# Minibinder design review: a Roseibacillus rhodanese domain-containing protein

The target is a rhodanese domain-containing protein from Roseibacillus.

Target sequence: MISSLPDPDRSMKELLREFPSARRALFADFHIGGCQSCAFSEEDTLAEVCRQHELAVTAVQETILRSHEQEQALLVPPLSLKEEMRKENPPLLVDVRTREEHEAVALPGSQLLTESTLGALTASDPTARIILYDHTGKTVLDQVSWFRGHGLKETFALAGGIDAYAREADPSLPRYRLELD

Starting binder sequence: QILIEVRAFRDEDGNPVAEKRIYRDDELIEESRRPLGDPEDPPAVIREMLEIFKSLISSDYRELLLQ

Modelled complex:
């Protein structure tokens, strides 16, 4: 199926919402958005940005799609995780938030990532399925990369974090939001 | 579904405060304010906000709110 390529007539704002990995990929591959003062207007379409940088739209579309597919392969949806946790050999569920957050609310059966628990994970079965989670899923992929780089190749992340899980998979879990003005 | 929102800001007099709001099924059921430390120190402010959160969740209060 080839119909999934990013639409060149959509604004960069909408495109980056749909393909969050694209911001880093566009900078890495094409130097698009290299600094704040050199950033494209988010109201520009993908086609306009490609024209401004003298790039083929198809090359940029392929990079966006590839980066998205790579990111999606590392994410586990909340309902999928719920189903996996019901199995007799569930994945290891690891909380990468702070101890304070873990103590306030945590996914049942999860362990907090500490120096001690990390040591136990790396000393055990390197093929173990590990699912990391944070609050909203926005930064957890950095930890996935670290785990995989240290030999834990079957490490994944909960899409949308514990917040999405509480919303979509287990309404008995309270949700929380911390905002700084 | 319970949602606990804690927001840190400076009030009208410039004092750092945390505002706590608790929703049940999108309906506000509790609201209060508490003084905070310096909002220019985000990790410390975040820890204070989490302490507020823990006092709400780890107490008998949670049982009452979930009824």
């Amino acid at each position: 199926m080839i119909s999934s390529l990013p639409d060149p007539d959509r604004s960069m704002k909408e495109l980056l919402r749909e393909f969050p990995s694209a911001r880093r990929a566009l900078f890495a591959d094409f130097h698009i958005g290299g600094c704040q003062s050199c950033a494209f207007s988010e109201e520009d379409t993908l086609a306009e940005v490609c024209r401004q940088h003298e790039l083929a739209v198809t090359a940029v579309q392929e990079t966006i799609l590839r980066s998205h597919e790579q990111e999606q392969a590392l994410l586990v949806p909340p309902l999928s995780l719920k189903e996996e946790m019901r199995k007799e050999n569930p994945p290891l569920l690891v909380d990468v938030r702070t101890r304070e957050e873990h103590e306030a609310v945590a996914l049942p059966g999860s362990q907090l990532l500490t120096e001690s628990t990390l040591g136990a994970l790396t000393a055990s079965d390197p093929t173990a399925r590990i699912i990391l989670y944070d609050h909203t899923g926005k930064t957890v992929l950095d930890q996935v990369s670290w785990f995989r780089g240290h030999g834990l190749k079957e490490t994944f992340a909960l899409a949308g974090g514990i917040d999405a899980y509480a919303r979509e998979a287990d309404p008995s879990l309270p949700r929380y939001r911390l905002e700084l003005d | 579904q319970i949602l606990i929102e804690v927001r840190a800001f400076r009030d009208e007099d410039g004092n750092p405060v945390a505002e706590k709001r608790i929703y049940r099924d999108d309906e506000l059921i509790e609201e209060s304010r508490r003084p905070l430390g310096d909002p220019e120190d985000p990790p410390a402010v975040i820890r204070e906000m989490l302490e507020i959160f823990k006092s709400l969740i780890s107490s008998d209060y949670r049982e009452l709110l979930l009824q």

Every structure and change in binding described here is a computer prediction, not a measurement.

## Step 1: Q1I+R7I+F53W

Q1I+R7I+F53W sharply reduces predicted binding relative to the starting design, which remains the template. The variant has no reliable bound structure. Isoleucine cannot keep binder Arg7's salt bridge to target Asp181, and tryptophan may be too bulky where binder Phe53 meets target Ala104, Val105 and Tyr176.

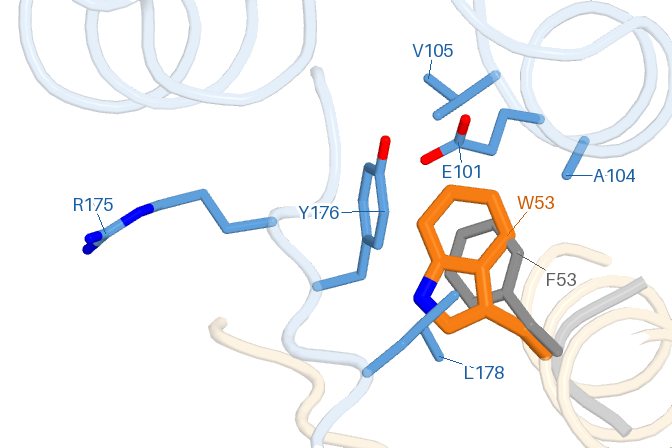
F53W near target Ala104, Val105 and Tyr176, with the old side chain gray, the new one orange and target residues blue. In every panel, a dashed line is a polar contact in that particular model; some don't hold up in repeat predictions, and the text doesn't count them.

## Step 2: L3I+P42L+K54I

With L3I+P42L+K54I, predicted binding is reduced, and the binder's placement becomes uncertain. Its first helix gives up the salt bridge from Lys54 to target Glu103, while a β-branched residue at strand position 3 may fit target Arg175 and Tyr176 less well than leucine.

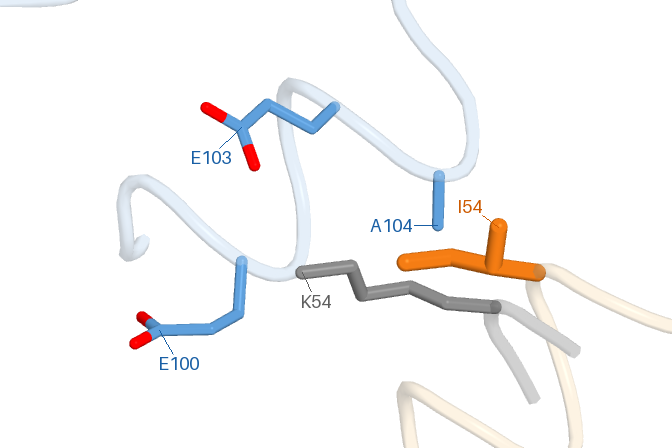
K54I with target Glu100, Glu103 and Ala104.

## Step 3: Q1R+L3F+R7Y

Predicted binding falls steeply with Q1R+L3F+R7Y, and no convincing complex emerges. Binder Gln1 lies against target Pro171 and Arg175, so arginine there could bring like charges together. The binder also loses the charge that pairs position 7 with target Asp181.

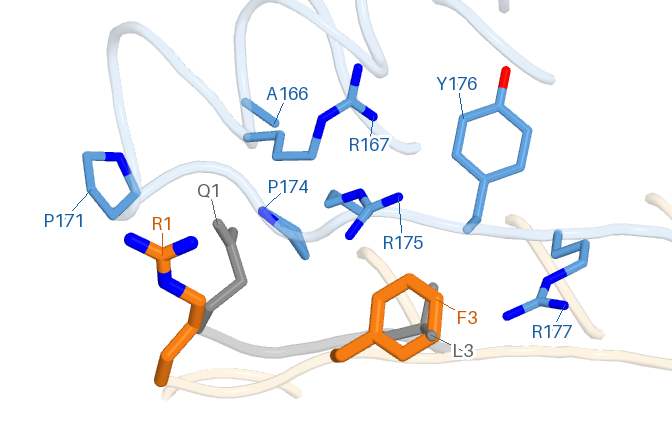
Q1R+L3F overlaid on the template's pose, near target Pro171, Arg175 and Tyr176.

## Step 4: I2V+L28F+L65V

I2V+L28F+L65V improves predicted binding and becomes the template. Binder Val2 keeps the backbone hydrogen bond to target Arg175 but no longer touches Pro174. Binder Phe53 now reaches that proline, and binder Arg47 meets target Glu100, suggesting that the helix settles differently. Positions 28 and 65 make no lasting target contact, and no single mutation can be credited.

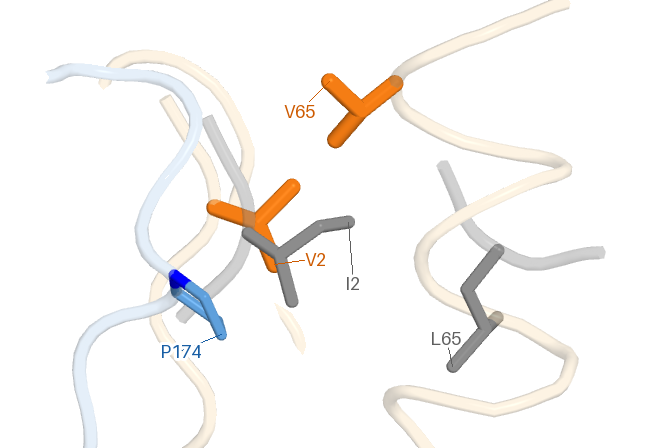
I2V+L65V with target Pro174.

## Step 5: E5Y+A8Q+I57K

E5Y+A8Q+I57K greatly reduces predicted binding. Without a dependable complex, the causes are conjecture: the binder's strand loses Glu5's salt bridge to target Arg177, and its helix puts a charge where Ile57 rests on the nonpolar ring of target Pro174.

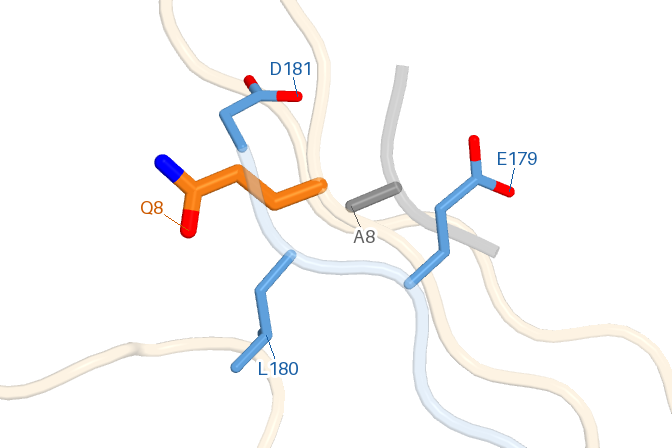
A8Q beside target Glu179, Leu180 and Asp181.

## Step 6: E5A+F53D+Y61Q

A large drop in predicted binding follows E5A+F53D+Y61Q, and the binder cannot be placed reliably. Aspartate at binder position 53 is a plausible cause, since burying a charge against target Ala104, Val105, Pro174 and Tyr176 is costly. E5A also removes the salt bridge to target Arg177.

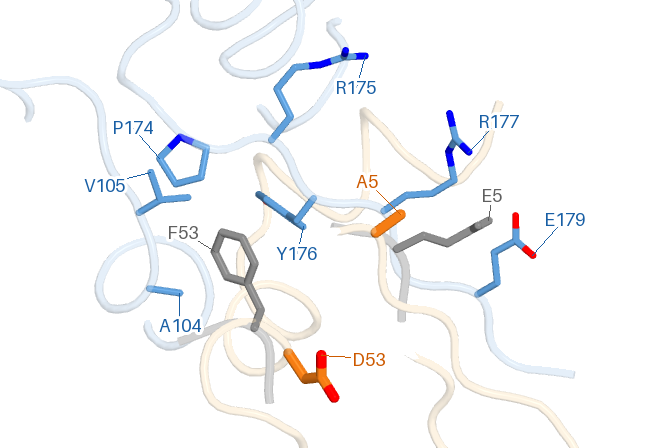
E5A+F53D overlaid on the template's pose, with target Val105, Tyr176 and Arg177.

## Step 7: L3D+A8Q+R47V

For L3D+A8Q+R47V, predicted binding is much reduced, with no trustworthy pose. Aspartate probably cannot replace binder Leu3's packing against target Arg175 and Tyr176, despite the nearby positive charge. R47V also takes a complementary charge away from target Glu100.

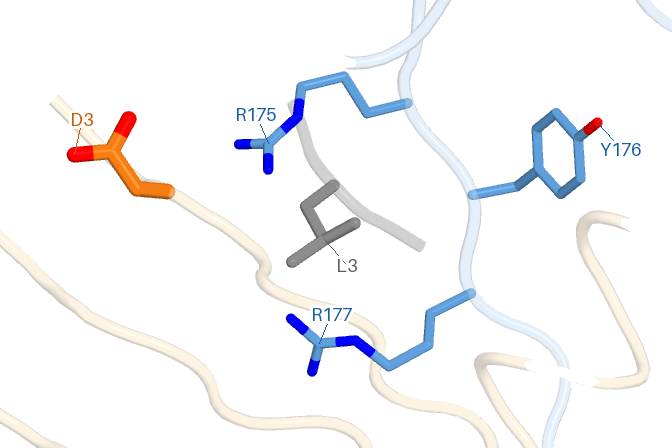
L3D overlaid on the template's pose, beside target Arg175, Tyr176 and Arg177.

## Step 8: I46R+I57L

I46R+I57L strongly reduces predicted binding. Binder Ile46 only grazes target Leu178, whereas Arg46 forms a salt bridge with target Glu101. Binder Leu57 keeps target Pro174 and adds Ala104. These gains do not explain the loss, though partly burying arginine may cost more than its salt bridge returns.

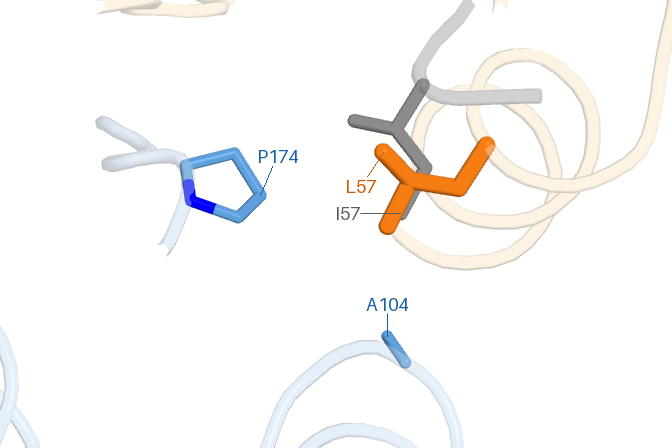
I57L with target Ala104 and Pro174.

## Step 9: R7H+F9Y+F53R

Predicted binding is far lower with R7H+F9Y+F53R, and the bound arrangement is unresolved. Both strand mutations alter binder residues that contact target Asp181. The likelier problem is binder Arg53, which brings charge to the hydrophobic patch around target Val105 and Tyr176.

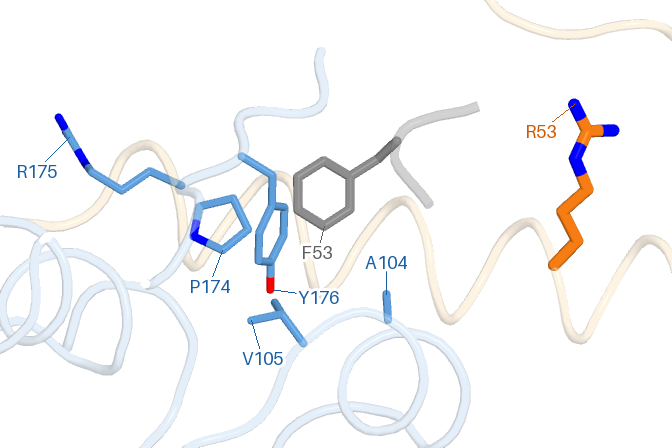
F53R overlaid on the template's pose, near target Ala104, Val105 and Tyr176.

## Step 10: E5N+A8G+F53L

E5N+A8G+F53L leaves predicted binding essentially unchanged, so the template stays. Binder Asn5 trades the salt bridge with target Arg177 for a hydrogen bond to Glu179, and binder Gly8 preserves the backbone pairing. Binder Leu53 loses target Val105 and Pro174 but holds Ala104 and Tyr176, suggesting that a smaller hydrophobic residue can serve.

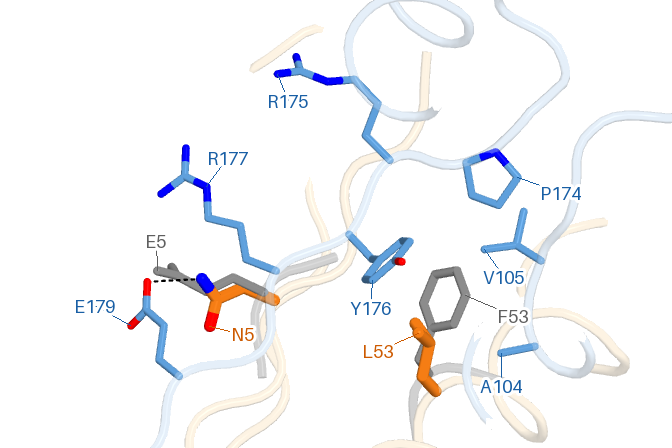
E5N+F53L with target Ala104, Tyr176, Arg177 and Glu179.

## Step 11: Q1Y+E5D+F9L

Q1Y+E5D+F9L cuts predicted binding heavily and yields no credible complex. Tyrosine may disrupt binder Gln1's hydrogen bonds to the backbone of target Pro171 and Leu173. Binder Asp5 would retain a negative charge near target Glu179 while having less reach toward Arg177.

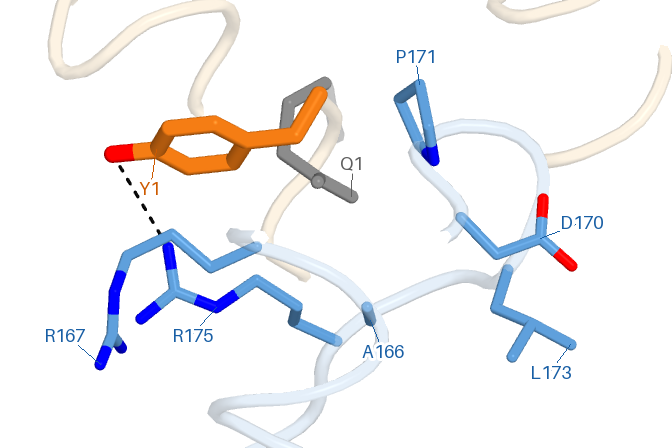
Q1Y near target Pro171, Leu173 and Arg175.

## Step 12: R7H+F53M

After R7H+F53M, predicted binding is about the same, and the template is kept. Binder His7 replaces the salt bridge to target Asp181 with a hydrogen bond. Binder Met53 retains only target Tyr176, while binder Ile57 picks up target Ala104. Histidine's tolerance here points to F53R or F9Y as the trouble in step 9.

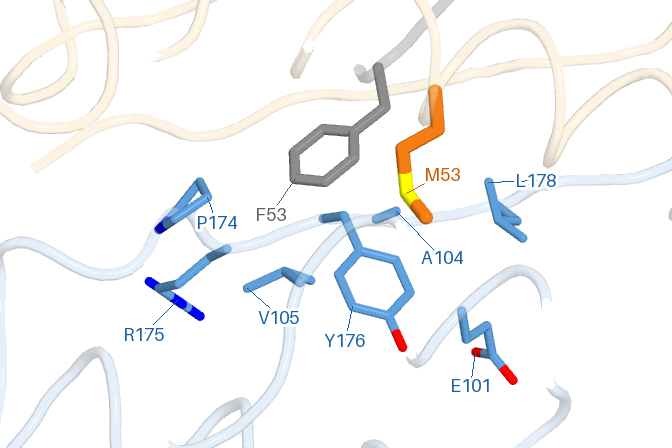
F53M with target Ala104, Val105, Pro174 and Tyr176.

## Step 13: V2I+F53K+I57V

V2I+F53K+I57V reduces predicted binding severely, leaving the pose in doubt. Isoleucine at binder position 2 is already accommodated in the starting design, so suspicion falls on Lys53, another charge facing the hydrophobic patch. The shorter Val57 may also cover target Pro174 less well.

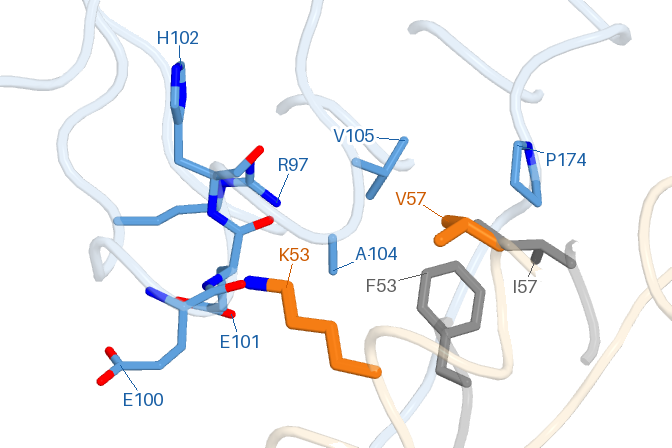
F53K+I57V overlaid on the template's pose, with target Ala104, Val105 and Pro174.

## Step 14: I4A+R47W+Y61E

Predicted binding drops far below the template's with I4A+R47W+Y61E. Binder Ala4 keeps the backbone bonds to target Arg175 and Arg177, and binder Trp47 still meets target Glu100, but binder Ile57 leaves target Pro174. That hardly explains so large a loss; replacing Ile4 and Tyr61 might weaken the binder's own fold.

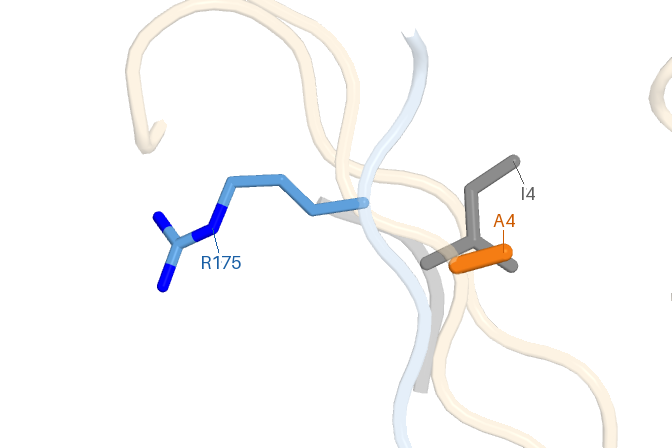
I4A beside target Arg175.

## Step 15: V2L+R7F+I57K

V2L+R7F+I57K brings a large reduction in predicted binding. Binder Leu2 and Ala8 gain contacts with target Pro174 and Leu180, respectively. However, binder Phe7 cannot form the salt bridge to target Asp181, and binder Lys57 abandons target Pro174 and only brushes Ala104. These losses seem to outweigh the added packing.

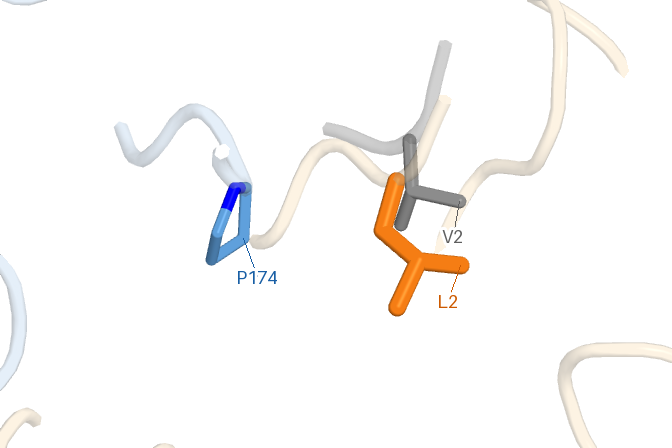
V2L with target Pro174.

## Step 16: E5I+D41S+P43R

Predicted binding is improved by E5I+D41S+P43R, and all three mutations enter the template. Binder Glu5 pairs with target Arg177 but sits close to the like-charged Glu179. Ile5 lies against both, plausibly relieving repulsion while keeping cross-strand packing. Binder positions 41 and 43 have no persistent target contact before or after, though they may contribute through shape or overall charge.

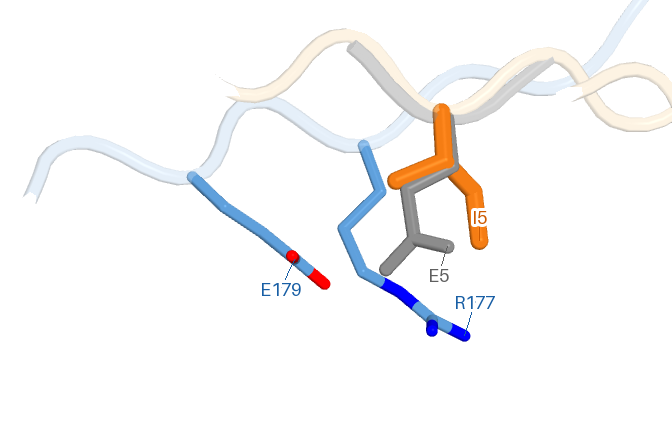
E5I with target Arg177 and Glu179.

## Step 17: V6I+P42E

V6I+P42E improves predicted binding further and is carried forward. Binder Ile6 keeps valine's backbone bonds to target Arg177 and Glu179 and its contact with Leu178. Binder Glu42 rests on target Leu180, which proline only skims, and binder Met49 shifts from target Glu179 to Leu180. Better coverage of that leucine may explain the gain.

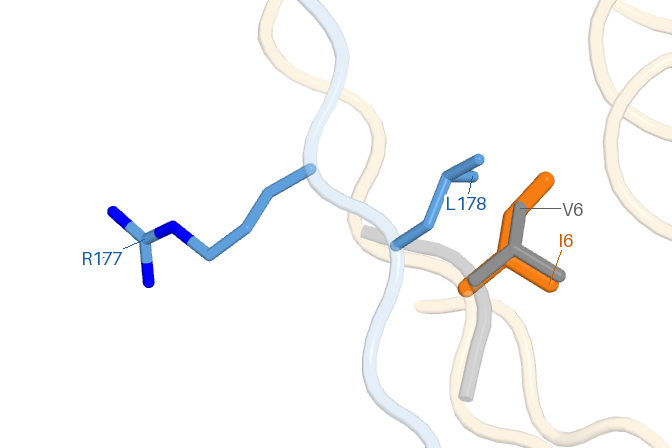
V6I beside target Arg177 and Leu178.

## Step 18: R7K+M49Q

With R7K+M49Q, predicted binding is greatly reduced, so the template stands. The binder adopts a different pose, in which Lys7 touches target Asp181 without a salt bridge and Gln49 has no stable target contact. Losing binder Met49's hydrophobic packing against target Leu178 and Leu180 may release the helix.

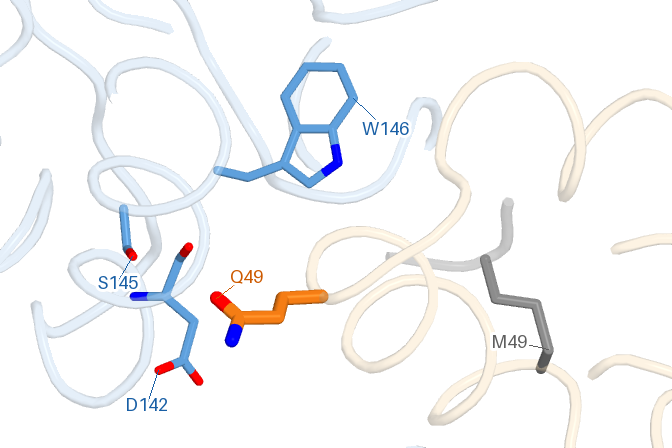
M49Q with the old binder overlaid on the new pose, showing target Asp142, Ser145 and Trp146.

## The resulting design

The best design is the template from step 17, carrying I2V+E5I+V6I+L28F+D41S+P42E+P43R+L65V. Its predicted binding is greatly improved over the start, and its interface is modelled with confidence.

Final binder sequence: QVLIIIRAFRDEDGNPVAEKRIYRDDEFIEESRRPLGDPESERAVIREMLEIFKSLISSDYRELVLQ

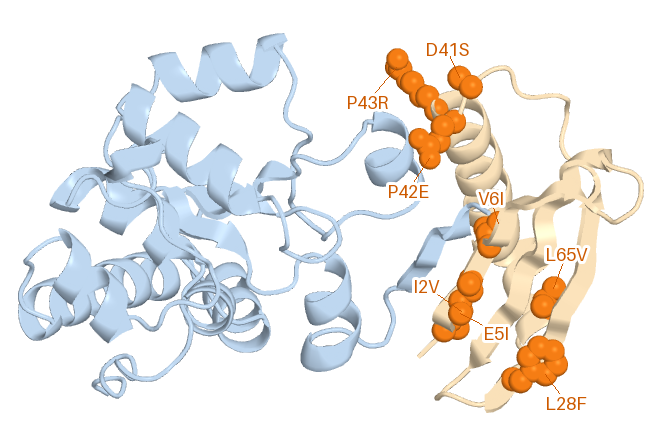
The final complex, with the target pale blue, the binder pale orange and side chains that differ from the start as orange spheres.

## What this target wants from a binder

The predictions favor a binder strand whose positions 2, 4, 6 and 8 pair through the backbone with the target segment from Arg175 to Asp181. Along it, they favor binder Gln1 for hydrogen bonds to the target backbone, Leu3 against target Tyr176, Ile5 across target Arg177 and Glu179, and Ile6 on target Leu178. Binder position 7 appears to need a polar partner for target Asp181, with arginine retained and histidine tolerated.

On the binder's helix, the favored face is largely hydrophobic. Val45, Ile46, Met49 and Leu50 together cover target Leu178 and Leu180, while Phe53 and Ile57 cover the target patch of Ala104, Val105, Pro174 and Tyr176. Leucine and methionine appear acceptable at position 53, and binder Arg47 adds a salt bridge to target Glu100.

The predictions argue against charge at binder positions 46, 53 and 57, tryptophan at 53, and polar replacements for Leu3 or Met49. Added contacts alone do not ensure better predicted binding. Because every step combines mutations, each single-position preference remains an inference.